# Side-chain chemistry of a minibinder against a Streptomyces activator domain

A surface that mixes exposed hydrocarbon with charged groups poses a double problem: a binder must cover the nonpolar side chains without stranding charges away from water. The target here, a bacterial transcriptional activator domain-containing protein from Streptomyces, presented such a site, largely helical, with arginines set among aliphatic and aromatic residues. The starting design was a 77-residue minibinder with two helices.

Target sequence: MRGRPFSGADLTWAAARIQEMLVRITDVAHTLATWHRTAPRPDLTAARRVVTRGLDIDDSAEILYQDWMLIENQAGNRAGVSAAYETLRTVNQRLEIGMEGETEKVFDTIMSRTAS

Starting binder sequence: MDSEEKKKLIAWMKKEMKETAEFVEELKKAAKKAKPKGELNKDLAKALKIAEKKQKKFDKFFYEVIEDLKKEIKKNQ

Each variant was made from, and compared with, the best design so far, called the template. All structures were computed, and the effects on binding are predictions that no experiment has checked.

## 1. Leucine 9 to glutamate

Mutating leucine 9 to glutamate gave a poorer predicted binder. Leucine, in the binder's first helix, had rested against target Leu32, whereas glutamate found no stable partner, and contacts with target Ile18 were also lost. A carboxylate probably suited this nonpolar neighborhood badly.

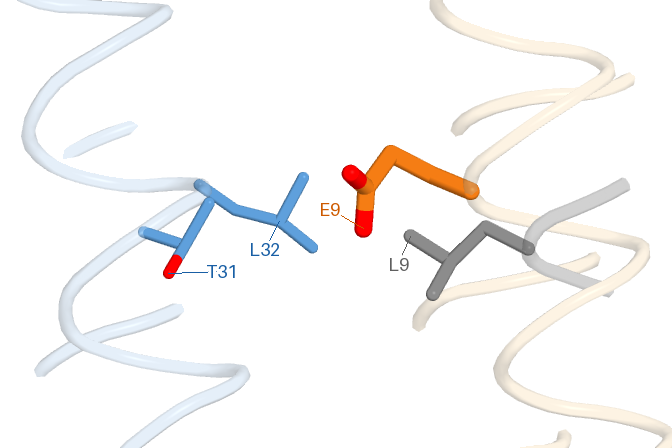
Leucine 9 (gray) to glutamate (orange), with target Thr31 and Leu32 in blue. In every panel, a dashed line is a polar contact in that particular model; the description keeps to bonds found in a majority of the models.

## 2. Glutamate 64 to aspartate

Shortening glutamate 64 to aspartate left predicted binding about the same. This second-helix residue still touched target Arg53 but no longer formed a salt bridge with it, suggesting that the ion pair was dispensable.

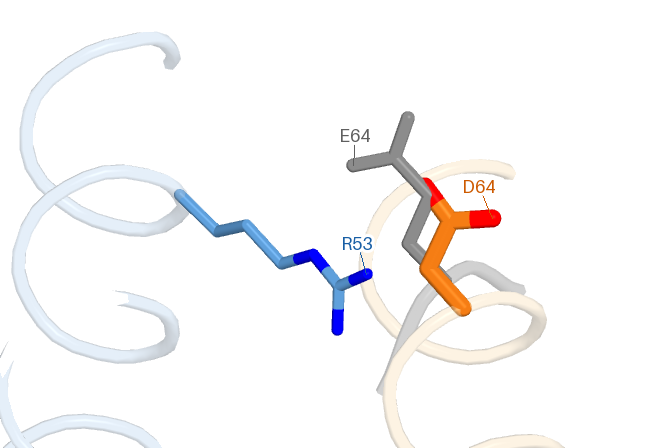
Glutamate 64 to aspartate, with target Arg53.

## 3. Valine 65 to phenylalanine

The valine 65 to phenylalanine variant underperformed severely in silico. Valine, in the second helix, had only grazed target Val28, Leu32 and Val50, and the variant could not be placed reliably on the target. The space there may have been too small for an aromatic ring.

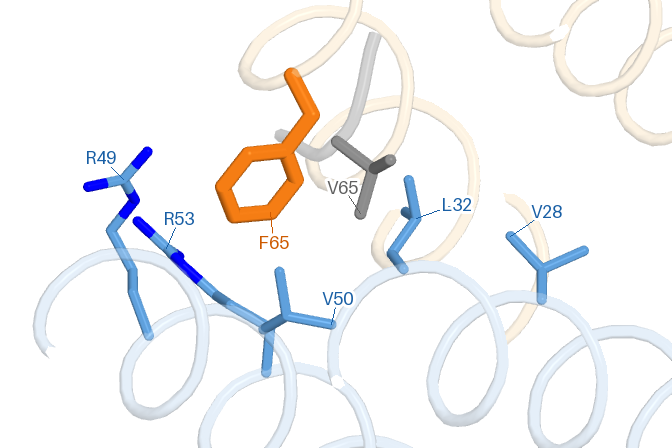
Valine 65 to phenylalanine, with target Val28, Leu32, Arg49, Val50 and Arg53.

## 4. Glutamate 72 to alanine

Changing glutamate 72 to alanine produced a poorer predicted binder. Glutamate, late in the second helix, had brushed target His36 and Ala46, while alanine made no lasting contact. Such faint contacts did not readily explain the loss.

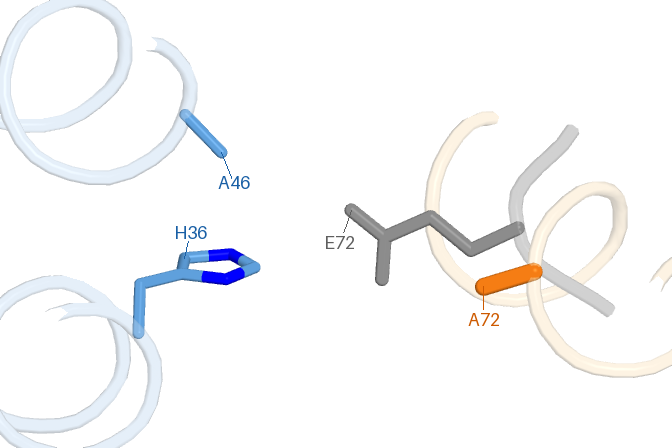
Glutamate 72 to alanine, with target His36 and Ala46.

## 5. Glutamate 72 to glutamine

With glutamate 72 mutated to glutamine, the design was a far poorer predicted binder. The light contacts with target His36 and Ala46 gave way to an uncertain binding arrangement. Both replacements removed a negative charge, which may have mattered to this lysine-rich binder, but the greater cost of glutamine remained unexplained.

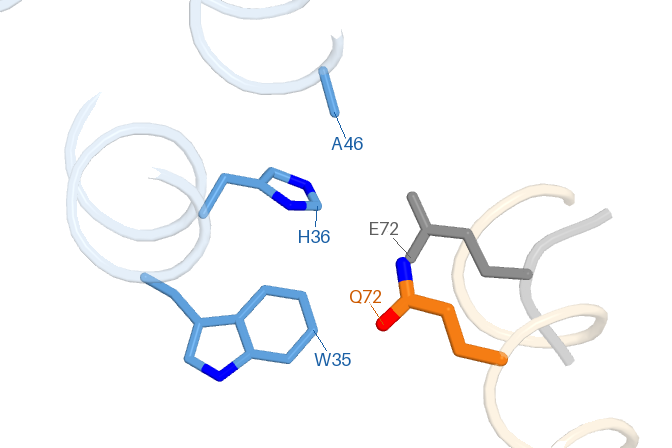
Glutamate 72 to glutamine, with target Trp35, His36 and Ala46.

## 6. Lysine 33 to aspartate

The mutation of lysine 33 to aspartate made little difference in silico. Lysine, near the end of the first helix, had lain against target Gly3, and aspartate gave up that contact. Tolerance of a charge reversal suggested a peripheral position.

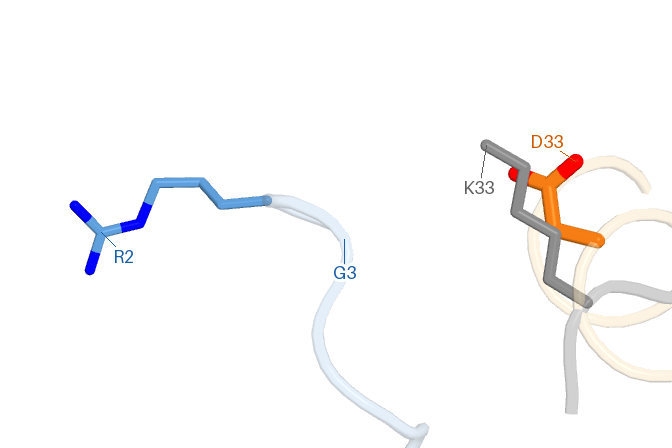
Lysine 33 to aspartate, with target Arg2 and Gly3.

## 7. Phenylalanine 61 to isoleucine

A much poorer predicted binder resulted from mutating phenylalanine 61 to isoleucine. The ring had reached from the second helix to target Ile25, Val28, Ala29, Arg53, Gly54 and Ile57, and no dependable complex emerged without it. Although hydrophobic, the shorter, branched isoleucine probably could not fill the same space.

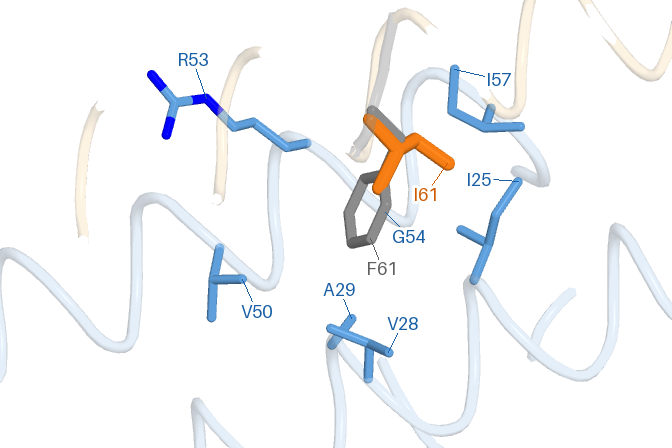
Phenylalanine 61 to isoleucine, overlaid on the template's pose, with target residues including Ile25, Val28, Arg53 and Ile57.

## 8. Aspartate 68 to glutamine

The aspartate 68 to glutamine variant underperformed by a wide margin in silico. Aspartate, in the second helix, had formed salt bridges with target Arg49 and Arg53, whereas the variant had no well-defined placement. A neutral amide presumably complemented these arginines less well, though its extra length may also have mattered.

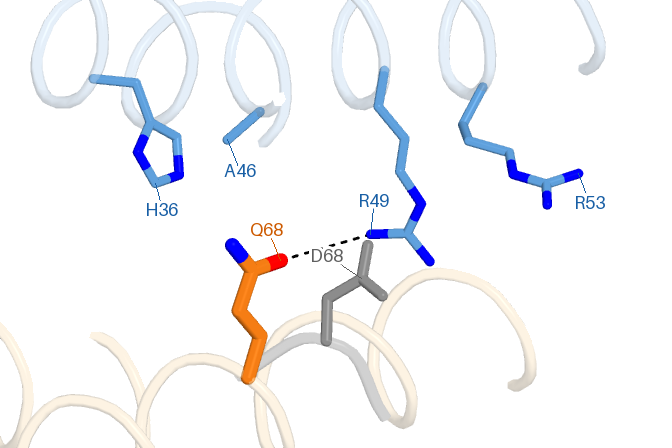
Aspartate 68 to glutamine, with target His36, Ala46, Arg49 and Arg53.

## 9. Methionine 1 to phenylalanine

Changing methionine 1 to phenylalanine gave a comparable predicted binder. At the binder's N-terminus, the ring kept methionine's contact with target Trp35 and also reached target Leu32. Extra packing may have been worth little at a potentially mobile chain end.

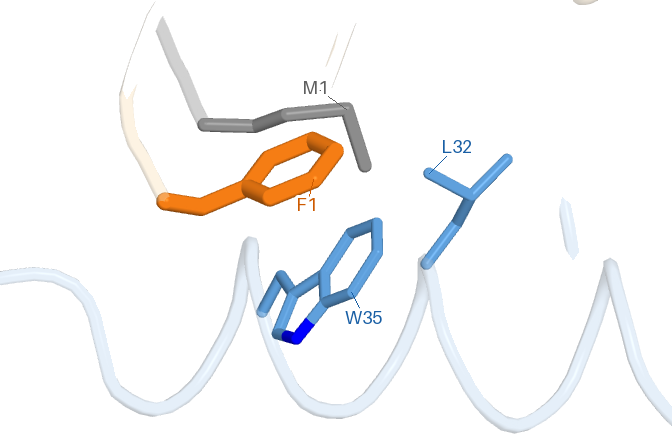
Methionine 1 to phenylalanine, with target Leu32 and Trp35.

## 10. Glutamate 64 to valine

The glutamate 64 to valine variant roughly matched the template in silico. Like aspartate, valine stayed against target Arg53 without the salt bridge, implying that this position needed no charge. The starting design remained the template.

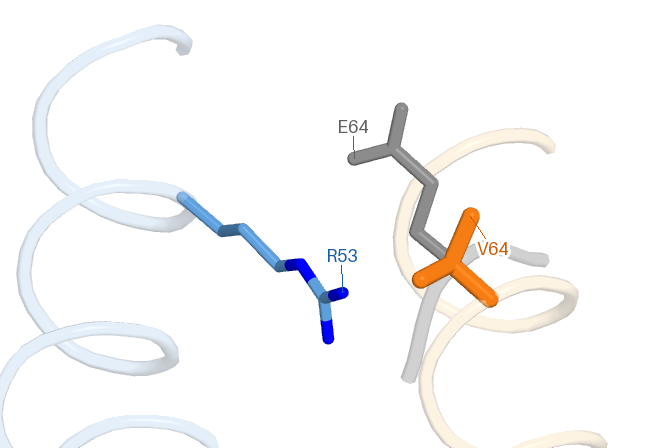
Glutamate 64 to valine, with target Arg53.

## 11. Alanine 30 to methionine

Mutating alanine 30 to methionine gave a better predicted binder, which became the template. Alanine had made no persistent contact from the first helix, but methionine reached target Phe6 and Trp13. Binder Glu26 also met target Trp13, and binder Val65 settled against target Val28. The long, polarizable side chain probably helped by covering aromatic surface beyond a methyl group's reach.

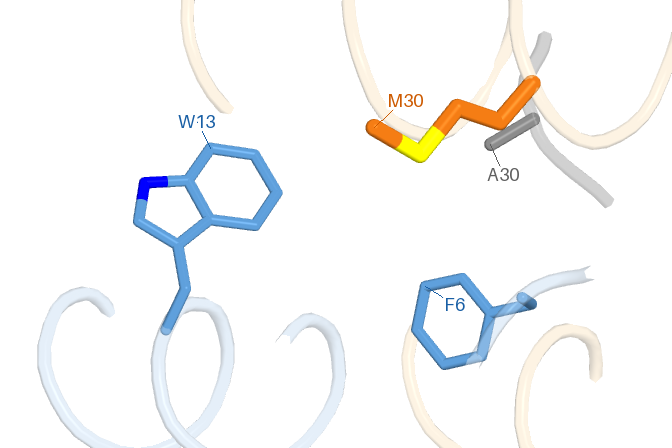
Alanine 30 to methionine, with target Phe6 and Trp13.

## 12. Methionine 1 to proline

The methionine 1 to proline variant outperformed the template in silico and was carried forward. Proline lay against target Trp35, as methionine had, while binder Asp68 lost its salt bridge to target Arg53. The contacts did not explain the gain. Since phenylalanine had brought no benefit, proline's compact, rigid ring may have mattered more than hydrophobic bulk.

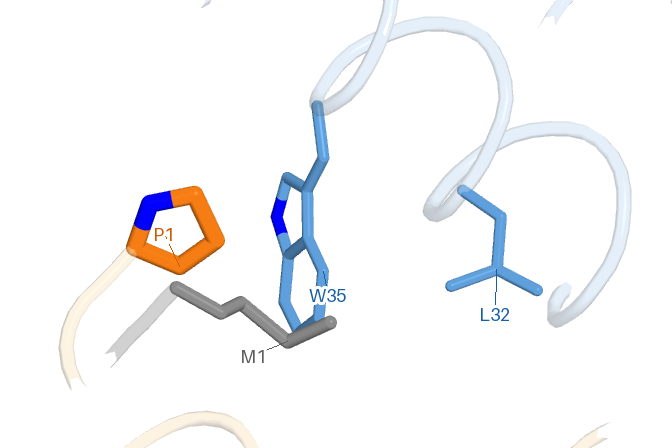
Methionine 1 to proline, with target Leu32 and Trp35.

## 13. Phenylalanine 61 to histidine

Changing phenylalanine 61 to histidine yielded a poorer predicted binder. The binder shifted, and histidine hydrogen-bonded to target Asp56 and, through a backbone interaction, to target Arg53. It still touched target Arg53 and Ile57 but lost Ile25, Val28, Ala29 and Val50. Together with the isoleucine result, this suggested a need for a side chain both aromatic and nonpolar.

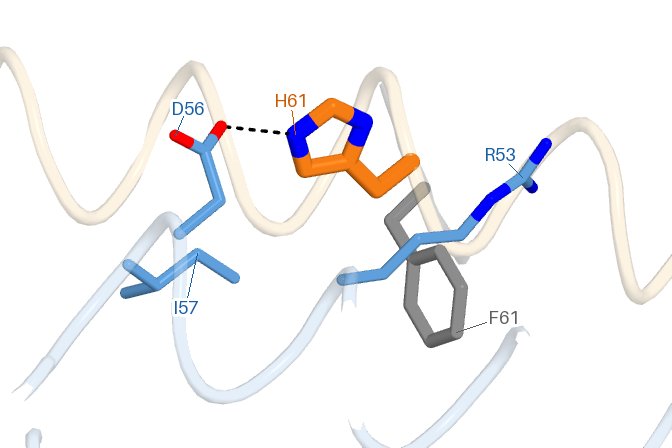
Phenylalanine 61 to histidine, with the old binder overlaid on the new pose beside target Arg53, Asp56 and Ile57.

## 14. Asparagine 41 to proline

Predicted binding was essentially unchanged by mutating asparagine 41 to proline. Neither residue engaged the target consistently from the loop between the binder's helices. Binder Asp68 gained a salt bridge to target Arg49 without evident benefit, and the mutation was not kept.

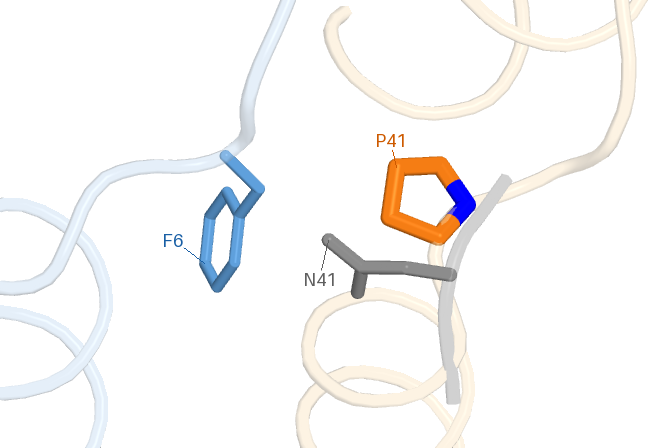
Asparagine 41 to proline, with target Phe6.

## 15. Phenylalanine 62 to methionine

The phenylalanine 62 to methionine variant performed on a par with the template in silico and was set aside. Methionine retained contact with target Arg24 and Val28 but lost Ile25. A flexible nonpolar chain apparently sufficed at this second-helix position.

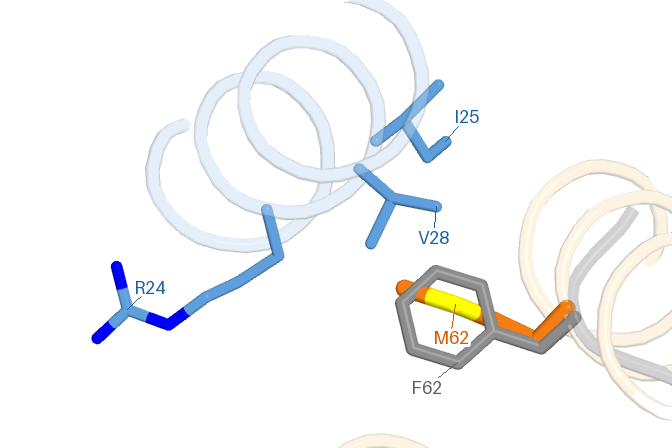
Phenylalanine 62 to methionine, with target Arg24, Ile25 and Val28.

## 16. Glutamate 16 to serine

With glutamate 16 mutated to serine, the design outperformed the template in silico and replaced it. Glutamate, in the first helix, had lain against target Arg24 in a salt bridge. Serine hydrogen-bonded to that arginine instead, while binder Glu19 took over the ion pair and binder Leu27 met target Trp13. The smaller residue may have allowed a better arrangement of polar partners around the arginine.

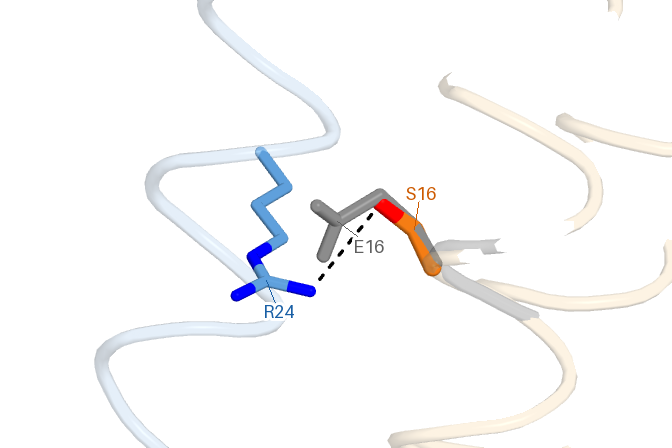
Glutamate 16 to serine, with target Arg24.

## 17. Alanine 31 to valine

Mutating alanine 31 to valine gave neither a better nor a poorer predicted binder, so the template stood. Alanine had lacked a regular partner, and valine only skimmed target Phe6 from the first helix. Binder Ala34 and Leu40 gained contacts around that ring, perhaps offset by binder Leu27 losing target Trp13.

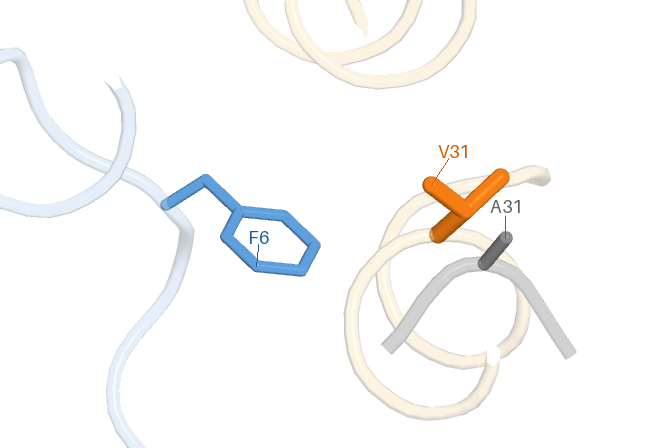
Alanine 31 to valine, with target Phe6.

## 18. Leucine 27 to tyrosine

The leucine 27 to tyrosine variant underperformed in silico. Tyrosine kept leucine's contact with target Trp13 and added Ala14, but binder Phe23, one turn away in the first helix, lost target Ile18. The larger ring may have disturbed neighboring packing.

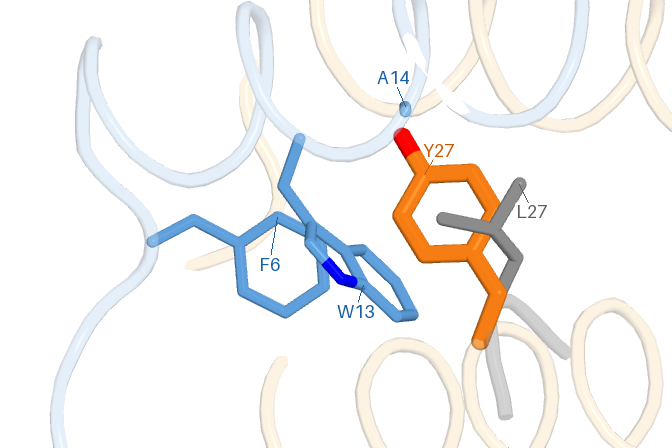
Leucine 27 to tyrosine, with target Phe6, Trp13 and Ala14.

## The final design and what the target favored

The best design combined methionine 1 to proline, glutamate 16 to serine and alanine 30 to methionine. It was a far better predicted binder than the starting design, with a confidently modeled interface.

Final binder sequence: PDSEEKKKLIAWMKKSMKETAEFVEELKKMAKKAKPKGELNKDLAKALKIAEKKQKKFDKFFYEVIEDLKKEIKKNQ

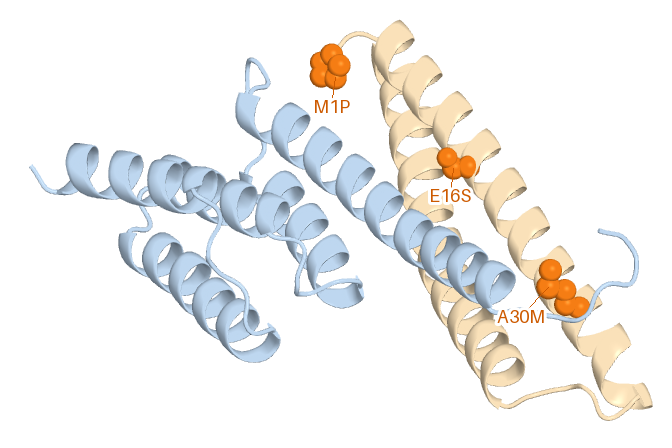
The final complex, with the target pale blue, the binder pale orange and the mutated side chains as orange spheres.

The predictions favored a nonpolar core built around binder Phe61, where neither isoleucine nor histidine was an adequate substitute. Binder Phe23 and Phe58 extended this core across target Ile18, Met21 and Ile25, although neither was mutated. Around it, the preferred binder residues were methionine at 30 to reach target Phe6, proline at 1 against target Trp35, and serine at 16, sharing target Arg24 with binder Glu19.

The models also favored keeping leucine at binder positions 9 and 27, valine at 65, and the acids at 68 and 72, even though neither acid held a steady contact in the final complex. Binder positions 31, 33, 41, 62 and 64 tolerated the replacements tried. The predicted liabilities were a carboxylate at 9, aromatic bulk at 27 or 65, neutral residues at 68 or 72, and loss of the phenyl ring at 61.